Engineer: This site on the lactose phosphotransferase system repressor from Actinomycetes offers a strand's polar backbone amid largely hydrophobic side chains. How does a nanobody satisfy both?

The target is MKSFARHQLILDRVALGDSILIDDLVTATGASPSTVRRDIRELEQSGHVVSLRGGAIRAEERAAELPAAMKSKINRDEKVAIARAAAAMVVEGETIYVDSGTSLTEFMVALPNIAVHVITSNTQVLGMVPRPKVTVTALGGDYLPDIGSVAGTMTDRQLEDLYFDRAFIGVTGIDADAGVTTFDIREANKKRLVQAHSRETVVLADSSKFDVVSLCRSFGLAACTVVSDRHAPVLDAAAAYVVAGS

The starting nanobody is QVQLQESGGGLVQAGGSLRLSCAASGNIRRFPFLGWYRQAPGKERELVASISGAGITNYADSVKGRFTISRDNAKNTVYLQMNSLKPEDTAVYYCAASRGAVADTLVPPRGTYSYWGQGTQVTVSS

In silico complex, binder last:
């Protein structure tokens, strides 16, 4: 198993519970104990797991945002299902905002070949060939390579004069009280502006984002529809929610 | 909060048609699930048809090809057109709305609160 895939498996297993034994990770990965311990040290250094006594690890409570390339592999099946459900909401002839984030990159993959205008801050989308009827306008601003995004004052100025039929927004976490939260202040301001300028706002949040409060609030859950992989009480705070099927 | 009121029920001969209406007191665009249920005497309430905000529909196998659900967002009304009615379609029909839905099946997730109408009786005589 390649290192990247092995790291993803470790992160998935720690996300399932409070902690996991290193010996169970050795079994799950099929790698040597020394290899797994090296992987854990790397994930600790990047702020994603914490070593515990007794040969166990747990997820870091306020883990740093993973690089976009690594995030694109985490919870891939859930992100694909969520993306398909969200893409089905798009109406031909709309102008839509597509946010940064790996869930929104999957949204672009799921988007059918219909006449729609996409305005985006997602730099991964720019590397994609759009479907023939889909037009794409890229926002300018400060490039945030670790998350694959464009944000900042220049981006905000462009957004001030733009209005959307529907916005598709990514999150670091959602919470009944704090709402839609994200790691970076510039991202939070961008998401707030987009929400205020959109007729409808759709948040794509897999269940790993439930009850997570990150550094910055963008807007309340009552302002949006949440598309997720499962139901949980946090979704009752949203204006509406859709659970993606398999 | 929304209030739902069904109308259009009644007595009809087998093979006939009825159109049920469900008037909502609020904006039905806010509900990813709008649906019709029915309950026959001595049986459990069952989903008959559902429709999403995007107009995607789902039907129980027993009514496919005979029933059509639709919505009119401007009038905040959901319709159920029932054709080729059979005696086994006899039931109280309920309109329902929920702020949550499962995308593939267009049903509320387990544990999701639903708003219900009072019901309208449909009786199909042989």
């Amino acid at each position: 198993m390649k290192s990247f895939a092995r790291h993803q498996l470790i992160l998935d297993r720690v996300a399932l519970g409070d902690s996991i034994l290193i010996d169970d990770l050795v079994t799950a990965t099929g790698a040597s104990p020394s290899t797994v311990r090296r992987d854990i040290r790397e994930l600790e250094q990047s702020g994603h797991v914490v070593s515990l006594r007794g040969g166990a690890i747990r997820a870091e409570e306020r883990a740093a945002e993973l690089p976009a390339a690594m995030k694109s592999k985490i919870n891939r099946d859930e992100k694909v299902a969520i993306a398909r459900a969200a893409a089905a909401m798009v109406v031909e002839g709309e102008t839509i905002y597509v946010d940064s984030g790996t869930s929104l990159t999957e949204f672009m993959v799921a988007l059918p070949n219909i006449a729609v205008h996409v305005i985006t801050s997602n730099t991964q989308v720019l590397g994609m060939v759009p479907r023939p009827k889909v037009t794409v306008t890229a926002l300018g601003g400060d490039y945030l390579p670790d998350i694959g995004s464009v944000a900042g004052t220049m981006t905000d100025r462009q957004l001030e004069d733009l209005y959307f039929d529907r916005a598709f927004i990514g999150v670091t976490g959602i919470d009944a009280d704090a709402g839609v939260t994200t790691f970076d202040i510039r991202e939070a301001n961008k998401k707030r502006l987009v929400q205020a300028h959109s007729r409808e706002t759709v948040v794509l949040a897999d269940s790993s984002k439930f009850d997570v409060v990150s550094l910055c609030r963008s807007f309340g859950l009552a302002a949006c529809t949440v598309v997720s992989d499962r139901h949980a009480p946090v979704l009752d705070a949203a204006a509406a929610y859709v659970v993606a099927g398999s | 909060q929304v209030q739902l009121q069904e109308s259009g029920g009644g007595l009809v001969q087998a093979g006939g048609s009825l159109r049920l209406s469900c008037a909502a007191s609020g904006n039905i665009r806010r509900f990813p699930f709008l649906g019709w249920y029915r309950q026959a005497p001595g049986k459990e309430r069952e989903l008959v048809a559902s429709i999403s905000g995007a107009g995607i529909t789902n039907y129980a196998d027993s009514v496919k090809g005979r029933f059509t659900i639709s919505r009119d967002n401007a009038k905040n009304t959901v319709y159920l057109q029932m054709n080729s009615l059979k005696p086994e379609d006899t039931a109280v029909y309920y309109c329902a709305a929920s702020r949550g839905a499962v995308a593939d099946t267009l049903v509320p997730p387990r544990g999701t609160y639903s708003y219900w109408g009072q019901g309208t009786q449909v009786t199909v005589s042989s």

Analyst: All structures and binding effects here are computed, not measured. Numbering runs sequentially along each chain, without an antibody scheme. Initially, the binder's CDR3 residues Arg99, Ala101 and Ala103 pair backbone to backbone with target Tyr241 and Val243. Binder Pro32 and Pro109 add packing, and Thr112 hydrogen-bonds to target Tyr241.

Engineer: What do the binder mutations Pro32Met, Ala54Pro and Gly100Leu do?

Analyst: They are expected to reduce affinity sharply, so the start remains the incumbent. Pro32 in CDR1 rests against target Ala240 and Val242, while Ala54 in CDR2 and Gly100 in CDR3 graze target Ala88 and Tyr241, respectively. The variant cannot be placed reliably, leaving the cause open.

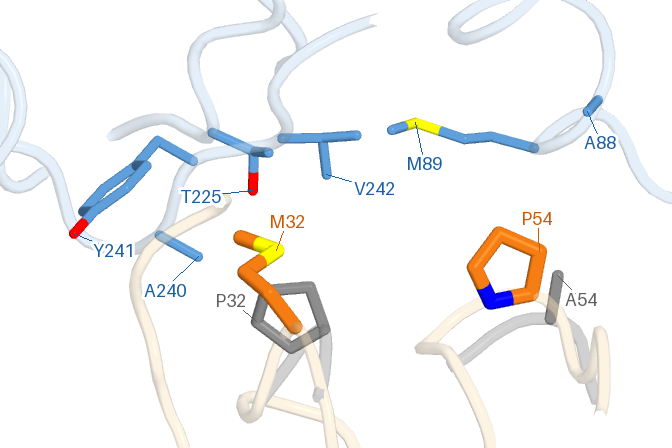
Pro32Met and Ala54Pro overlaid on the earlier pose near target Ala88, Ala240 and Val242, with old side chains gray, new ones orange and target residues blue. Throughout, dashed lines are the polar contacts of just the one model drawn; only those that persist from model to model count as bonds in the text.

Engineer: And Gly100Val, Thr105Gly and Ser114Ala, all in CDR3?

Analyst: This variant is expected to be a much weaker binder, and its position is uncertain. Of the original residues, only Gly100 reaches the target. Valine might crowd the strand pairing, though the other mutations could reshape the loop.

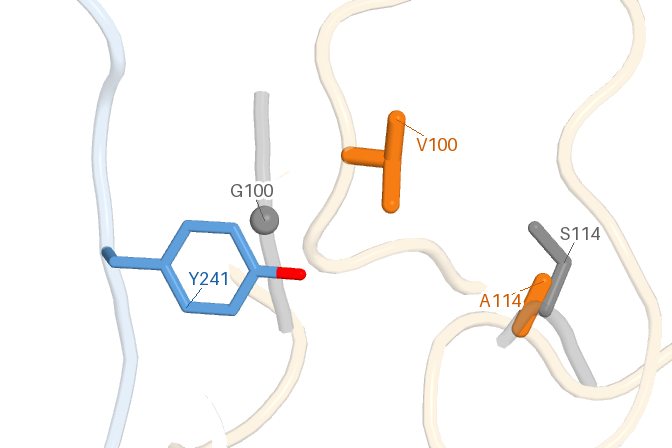
Gly100Val and Ser114Ala overlaid on the earlier pose, with target Tyr241.

Engineer: What about Gly100Val with Ala101Phe and Asp104Ser?

Analyst: It underperforms badly in silico, with no dependable binding geometry. Ala101 bonds to the backbone of target Tyr241 and Val243, and Asp104 skims target Gly245 and Ser246. The closely paired segment may lack room for added bulk.

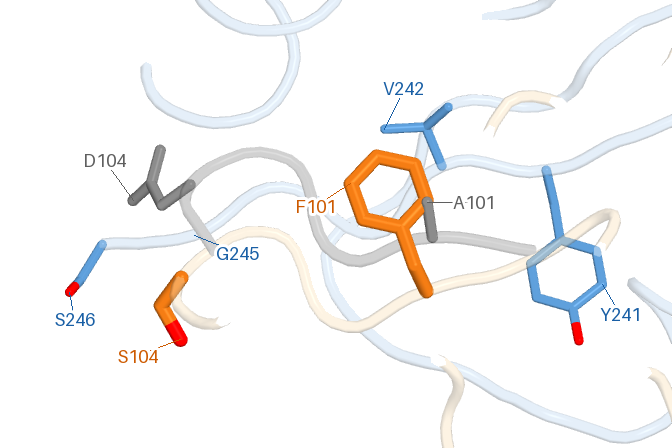
Ala101Phe and Asp104Ser overlaid on the earlier pose, with target Tyr241, Val242, Gly245 and Ser246.

Engineer: Arg30Asn alone?

Analyst: It is expected to enhance affinity, making this variant the incumbent. Either residue at this CDR1 position only brushes target Ala239 and Ala240, so the contacts don't explain the gain.

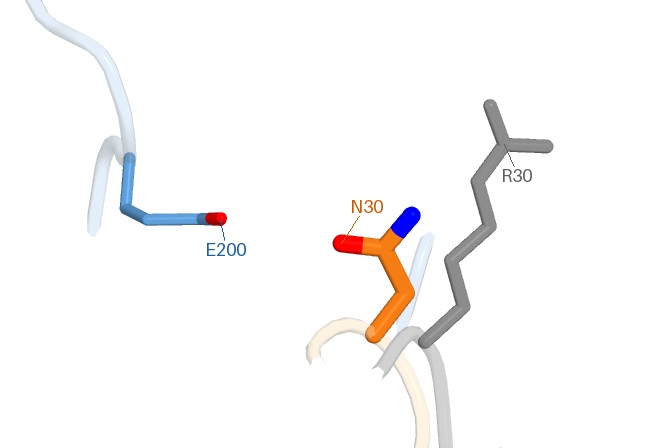
Arg30Asn, with target Glu200.

Engineer: How do Pro32Glu, Arg99Lys and Asp104Met fare?

Analyst: Together they are expected to hurt greatly, and no reliable complex emerges. In the incumbent, Arg99 hydrogen-bonds to the backbone of target Asp236, Ala238 and Ala239, while Asp104 is peripheral. Glutamate may be costly because it brings charge to Pro32's nonpolar patch, but its effect isn't isolated.

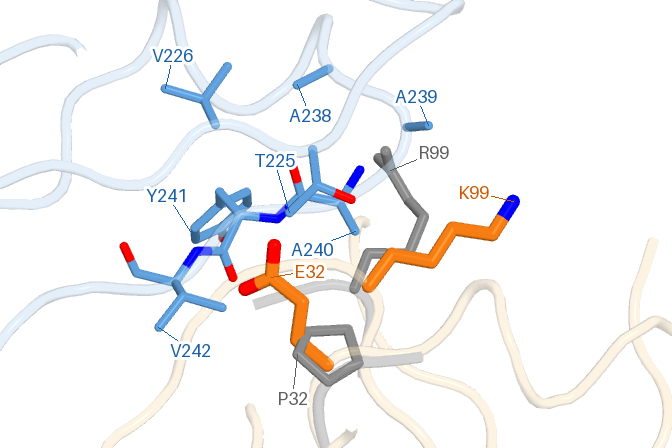
Pro32Glu and Arg99Lys overlaid on the earlier pose, with target Ala238 through Val242.

Engineer: Gly100Ala, Ala103Thr and Asp104Ala?

Analyst: A far weaker binder is expected, with its placement unresolved. Ala103 pairs with the backbone of target Val243, whereas the other two touch lightly. Even modest enlargement along this segment may disturb the pairing.

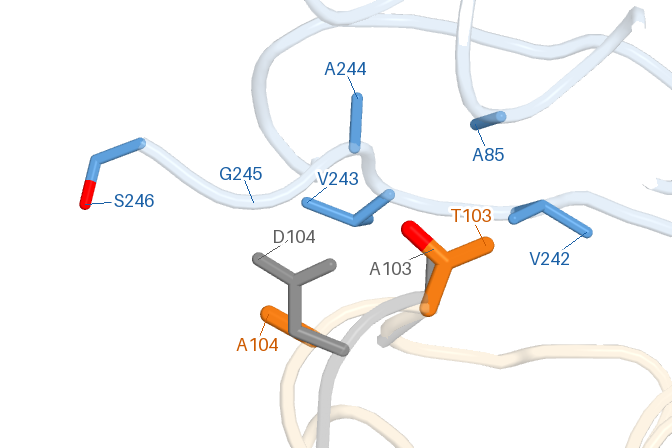
Ala103Thr and Asp104Ala overlaid on the earlier pose, with target Val242 through Ser246.

Engineer: What happens with Asn30Arg, Ala54Trp and Arg99Lys?

Analyst: The variant outperforms the incumbent in silico, and all three mutations carry forward. Where alanine hardly reaches, Trp54 lies against target Ala88, Met89 and Val242, plausibly covering hydrophobic surface. Lys99 keeps the bonds to the backbone of target Asp236, Ala238 and Tyr241, loses that to Ala239, and adds packing along this stretch. Arg30 only grazes target Ala240, and binder Pro109 loses contact with target Val243. No single mutation can take the credit.

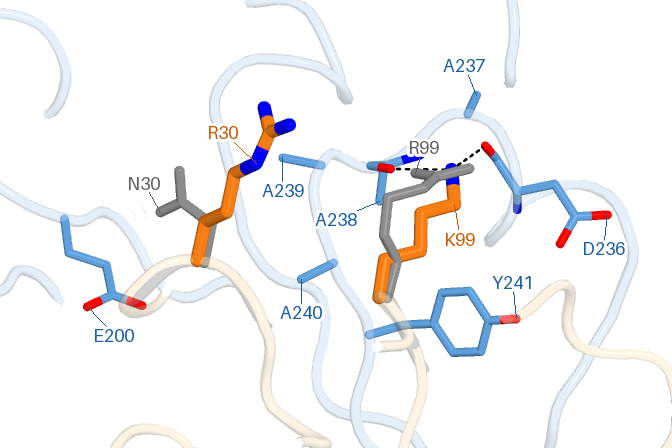
Arg99Lys and Asn30Arg, with target Glu200 and Asp236 through Tyr241.

Engineer: And Pro109Ile in CDR3?

Analyst: It is expected to reduce affinity greatly. Isoleucine touches target His231 and Val243 as well as proline's partner, Tyr241, yet binder Thr112 loses its hydrogen bond to Tyr241. Proline's rigid ring may hold a loop shape worth more than the extra packing.

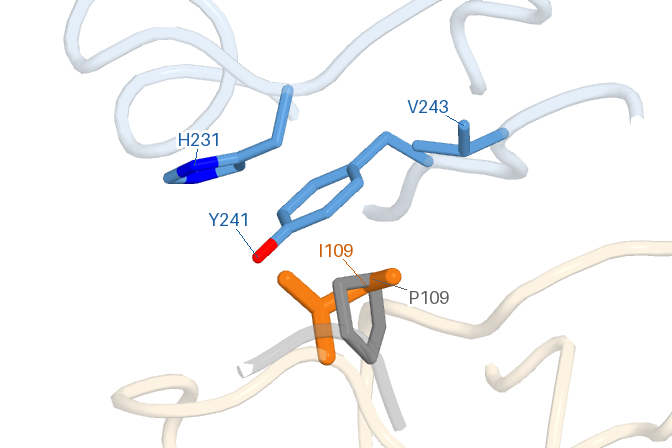
Pro109Ile, with target His231, Tyr241 and Val243.

Engineer: Gly100Tyr, Asp104Gln and Thr112Ala?

Analyst: These are expected to hurt severely, leaving no trustworthy pose. Alanine lacks the hydroxyl that Thr112 can offer target Tyr241, and a large ring replaces Gly100 beside that same residue. Either could matter, as could the more peripheral mutation at 104.

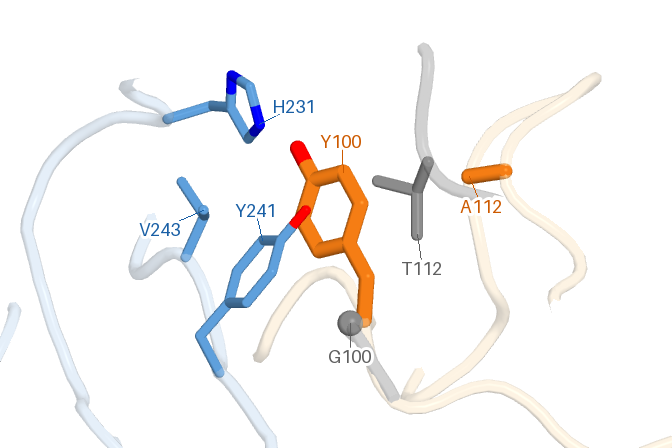
Gly100Tyr and Thr112Ala, with target His231, Tyr241 and Val243.

Engineer: What about Trp54Ala, Lys99Arg and Thr112Ser?

Analyst: That variant is expected to be a weaker binder. Ala54 gives up tryptophan's hydrophobic contacts, Arg99 keeps lysine's hydrogen bonds without its packing, and Ser112 merely brushes target His231 and Tyr241, losing threonine's bond. Each loss may contribute.

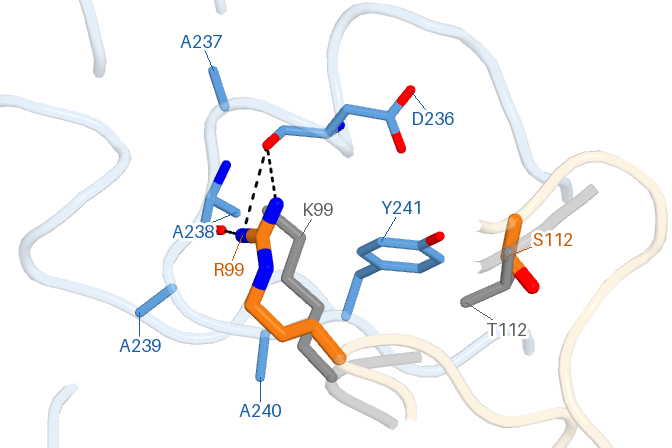
Lys99Arg and Thr112Ser, with target Asp236 through Tyr241.

Engineer: Arg29Tyr, Ile56Thr and Asp104Pro?

Analyst: A stronger binder is expected, and it becomes the incumbent. Tyr29 in CDR1 lightly touches target Glu200, where Arg29 has no stable contact, and binder Arg30 now lies against Glu200 in a salt bridge. Neither residue at CDR2 position 56 engages the target, and Pro104 drops aspartate's faint contacts. Some packing goes too: binder Pro32, Trp54 and Lys99 no longer press on target Ala240, Val242 and Tyr241, respectively. The new charge pair may outweigh that.

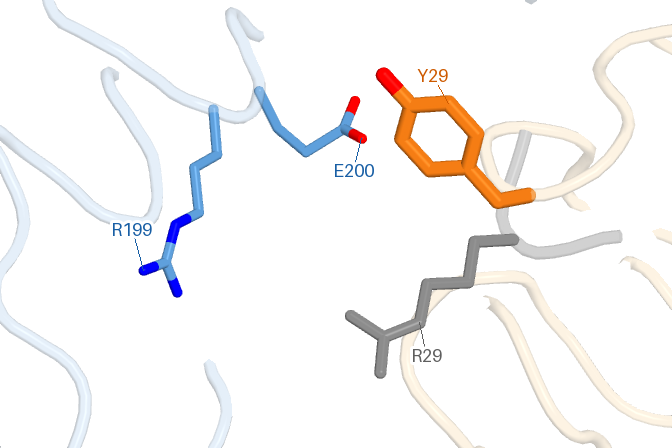
Arg29Tyr, with target Arg199 and Glu200.

Engineer: How about Phe31Met, Lys99Thr and Leu106Gly?

Analyst: In silico, the variant underperforms by a wide margin and has no well-defined placement. Phe31 and Leu106 only skim target Ala239 and Val242, respectively. Threonine is probably too short to replace lysine's bonds to target Asp236 and Ala238, though the other mutations may remove loop support.

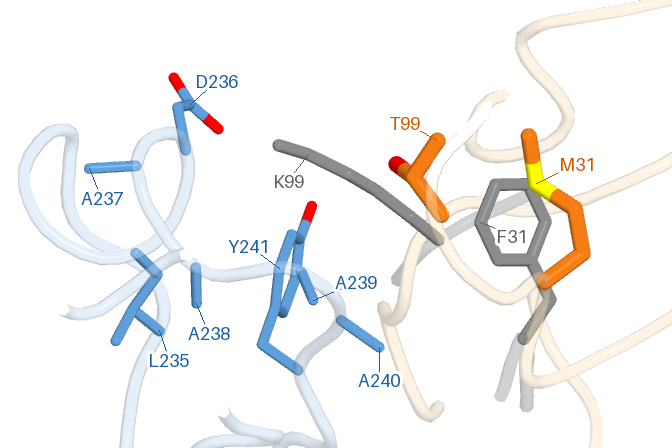
Lys99Thr and Phe31Met overlaid on the earlier pose, with target Leu235 through Tyr241.

Engineer: Arg30Lys by itself?

Analyst: It is expected to hurt greatly. Despite keeping the charge, Lys30 loses the salt bridge and packing with target Glu200 and just grazes Ala239. Binder Pro32 shifts from target Val242 to Ala240, while binder Leu106 settles on Val242. Arginine's longer reach and broad guanidinium group seem to matter here.

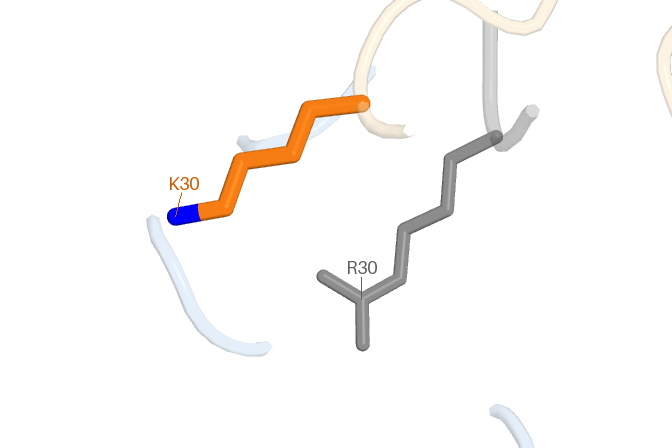
Arg30Lys, with the old binder overlaid on the new pose and no target residue near enough to draw.

Engineer: Tyr29Asn, Arg30Asn and Ala101Gln?

Analyst: They are expected to reduce affinity steeply, with no credible complex. Neutral Asn30 cannot form the salt bridge to target Glu200, a contact absent when asparagine is favored earlier. Losing Tyr29 beside it, or enlarging the strand-paired Ala101, could also contribute.

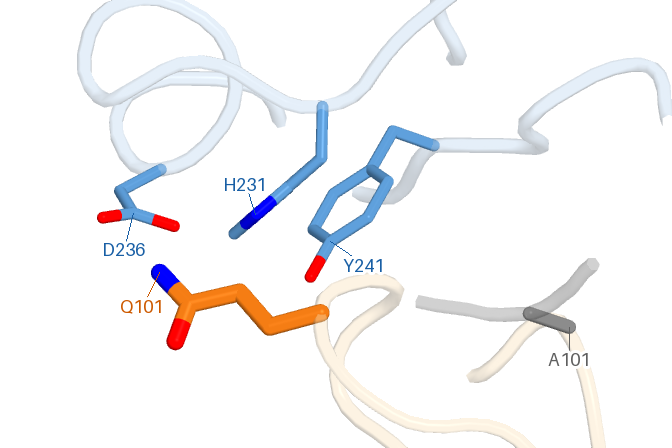
Ala101Gln overlaid on the earlier pose, with target His231, Asp236 and Tyr241.

Engineer: And Tyr29Arg?

Analyst: This variant is expected to be a much weaker binder. Arg29 makes no lasting contact, and Arg30 loses its hold on target Glu200. Binder Pro32 and Leu106 shift as they do with Arg30Lys. Tyrosine hardly touches the target, so it may work by positioning its neighbor.

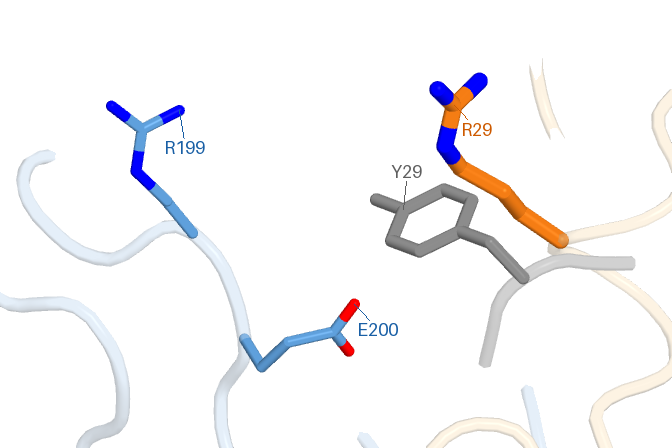
Tyr29Arg, with target Arg199 and Glu200.

Engineer: Which design is best overall?

Analyst: The one carrying Arg29Tyr, Ala54Trp, Ile56Thr, Arg99Lys and Asp104Pro. It far outperforms the start in silico, with a confidently predicted interface.

Its sequence is QVQLQESGGGLVQAGGSLRLSCAASGNIYRFPFLGWYRQAPGKERELVASISGWGTTNYADSVKGRFTISRDNAKNTVYLQMNSLKPEDTAVYYCAASKGAVAPTLVPPRGTYSYWGQGTQVTVSS

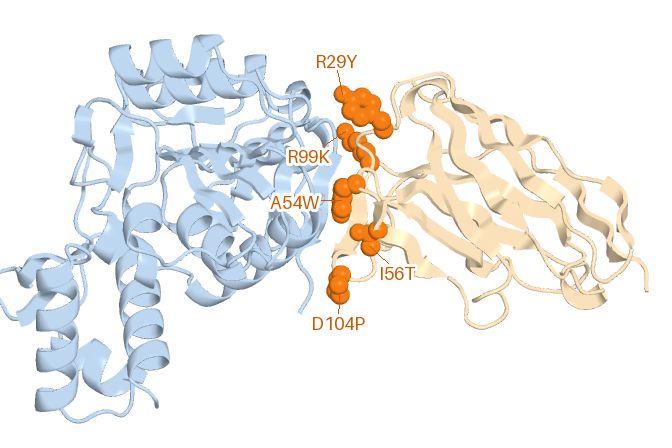
The whole final complex, with the target pale blue, the binder pale orange and side chains differing from the start as orange spheres.

Engineer: So what does this target want from a binder?

Analyst: The predictions favor a CDR3 that pairs with the target backbone at Tyr241, Val243 and Gly245, keeping small residues at binder positions 100, 101 and 103. A long, positive side chain at 99, lysine in the best design, reaches the backbone of target Asp236 and Ala238. Nonpolar Pro32 and Trp54 cover target Val242 and Met89, while Arg30, apparently supported by Tyr29, pairs with target Glu200. Binder Pro109 and Thr112 also look worth keeping.

The clearest mutations to avoid are Arg30Lys, Tyr29Arg and Pro109Ile, each predicted to hurt alone. Bulk along the paired segment, charge at 32 and a short side chain at 99 also look unfavorable, though that evidence comes only from combined mutations.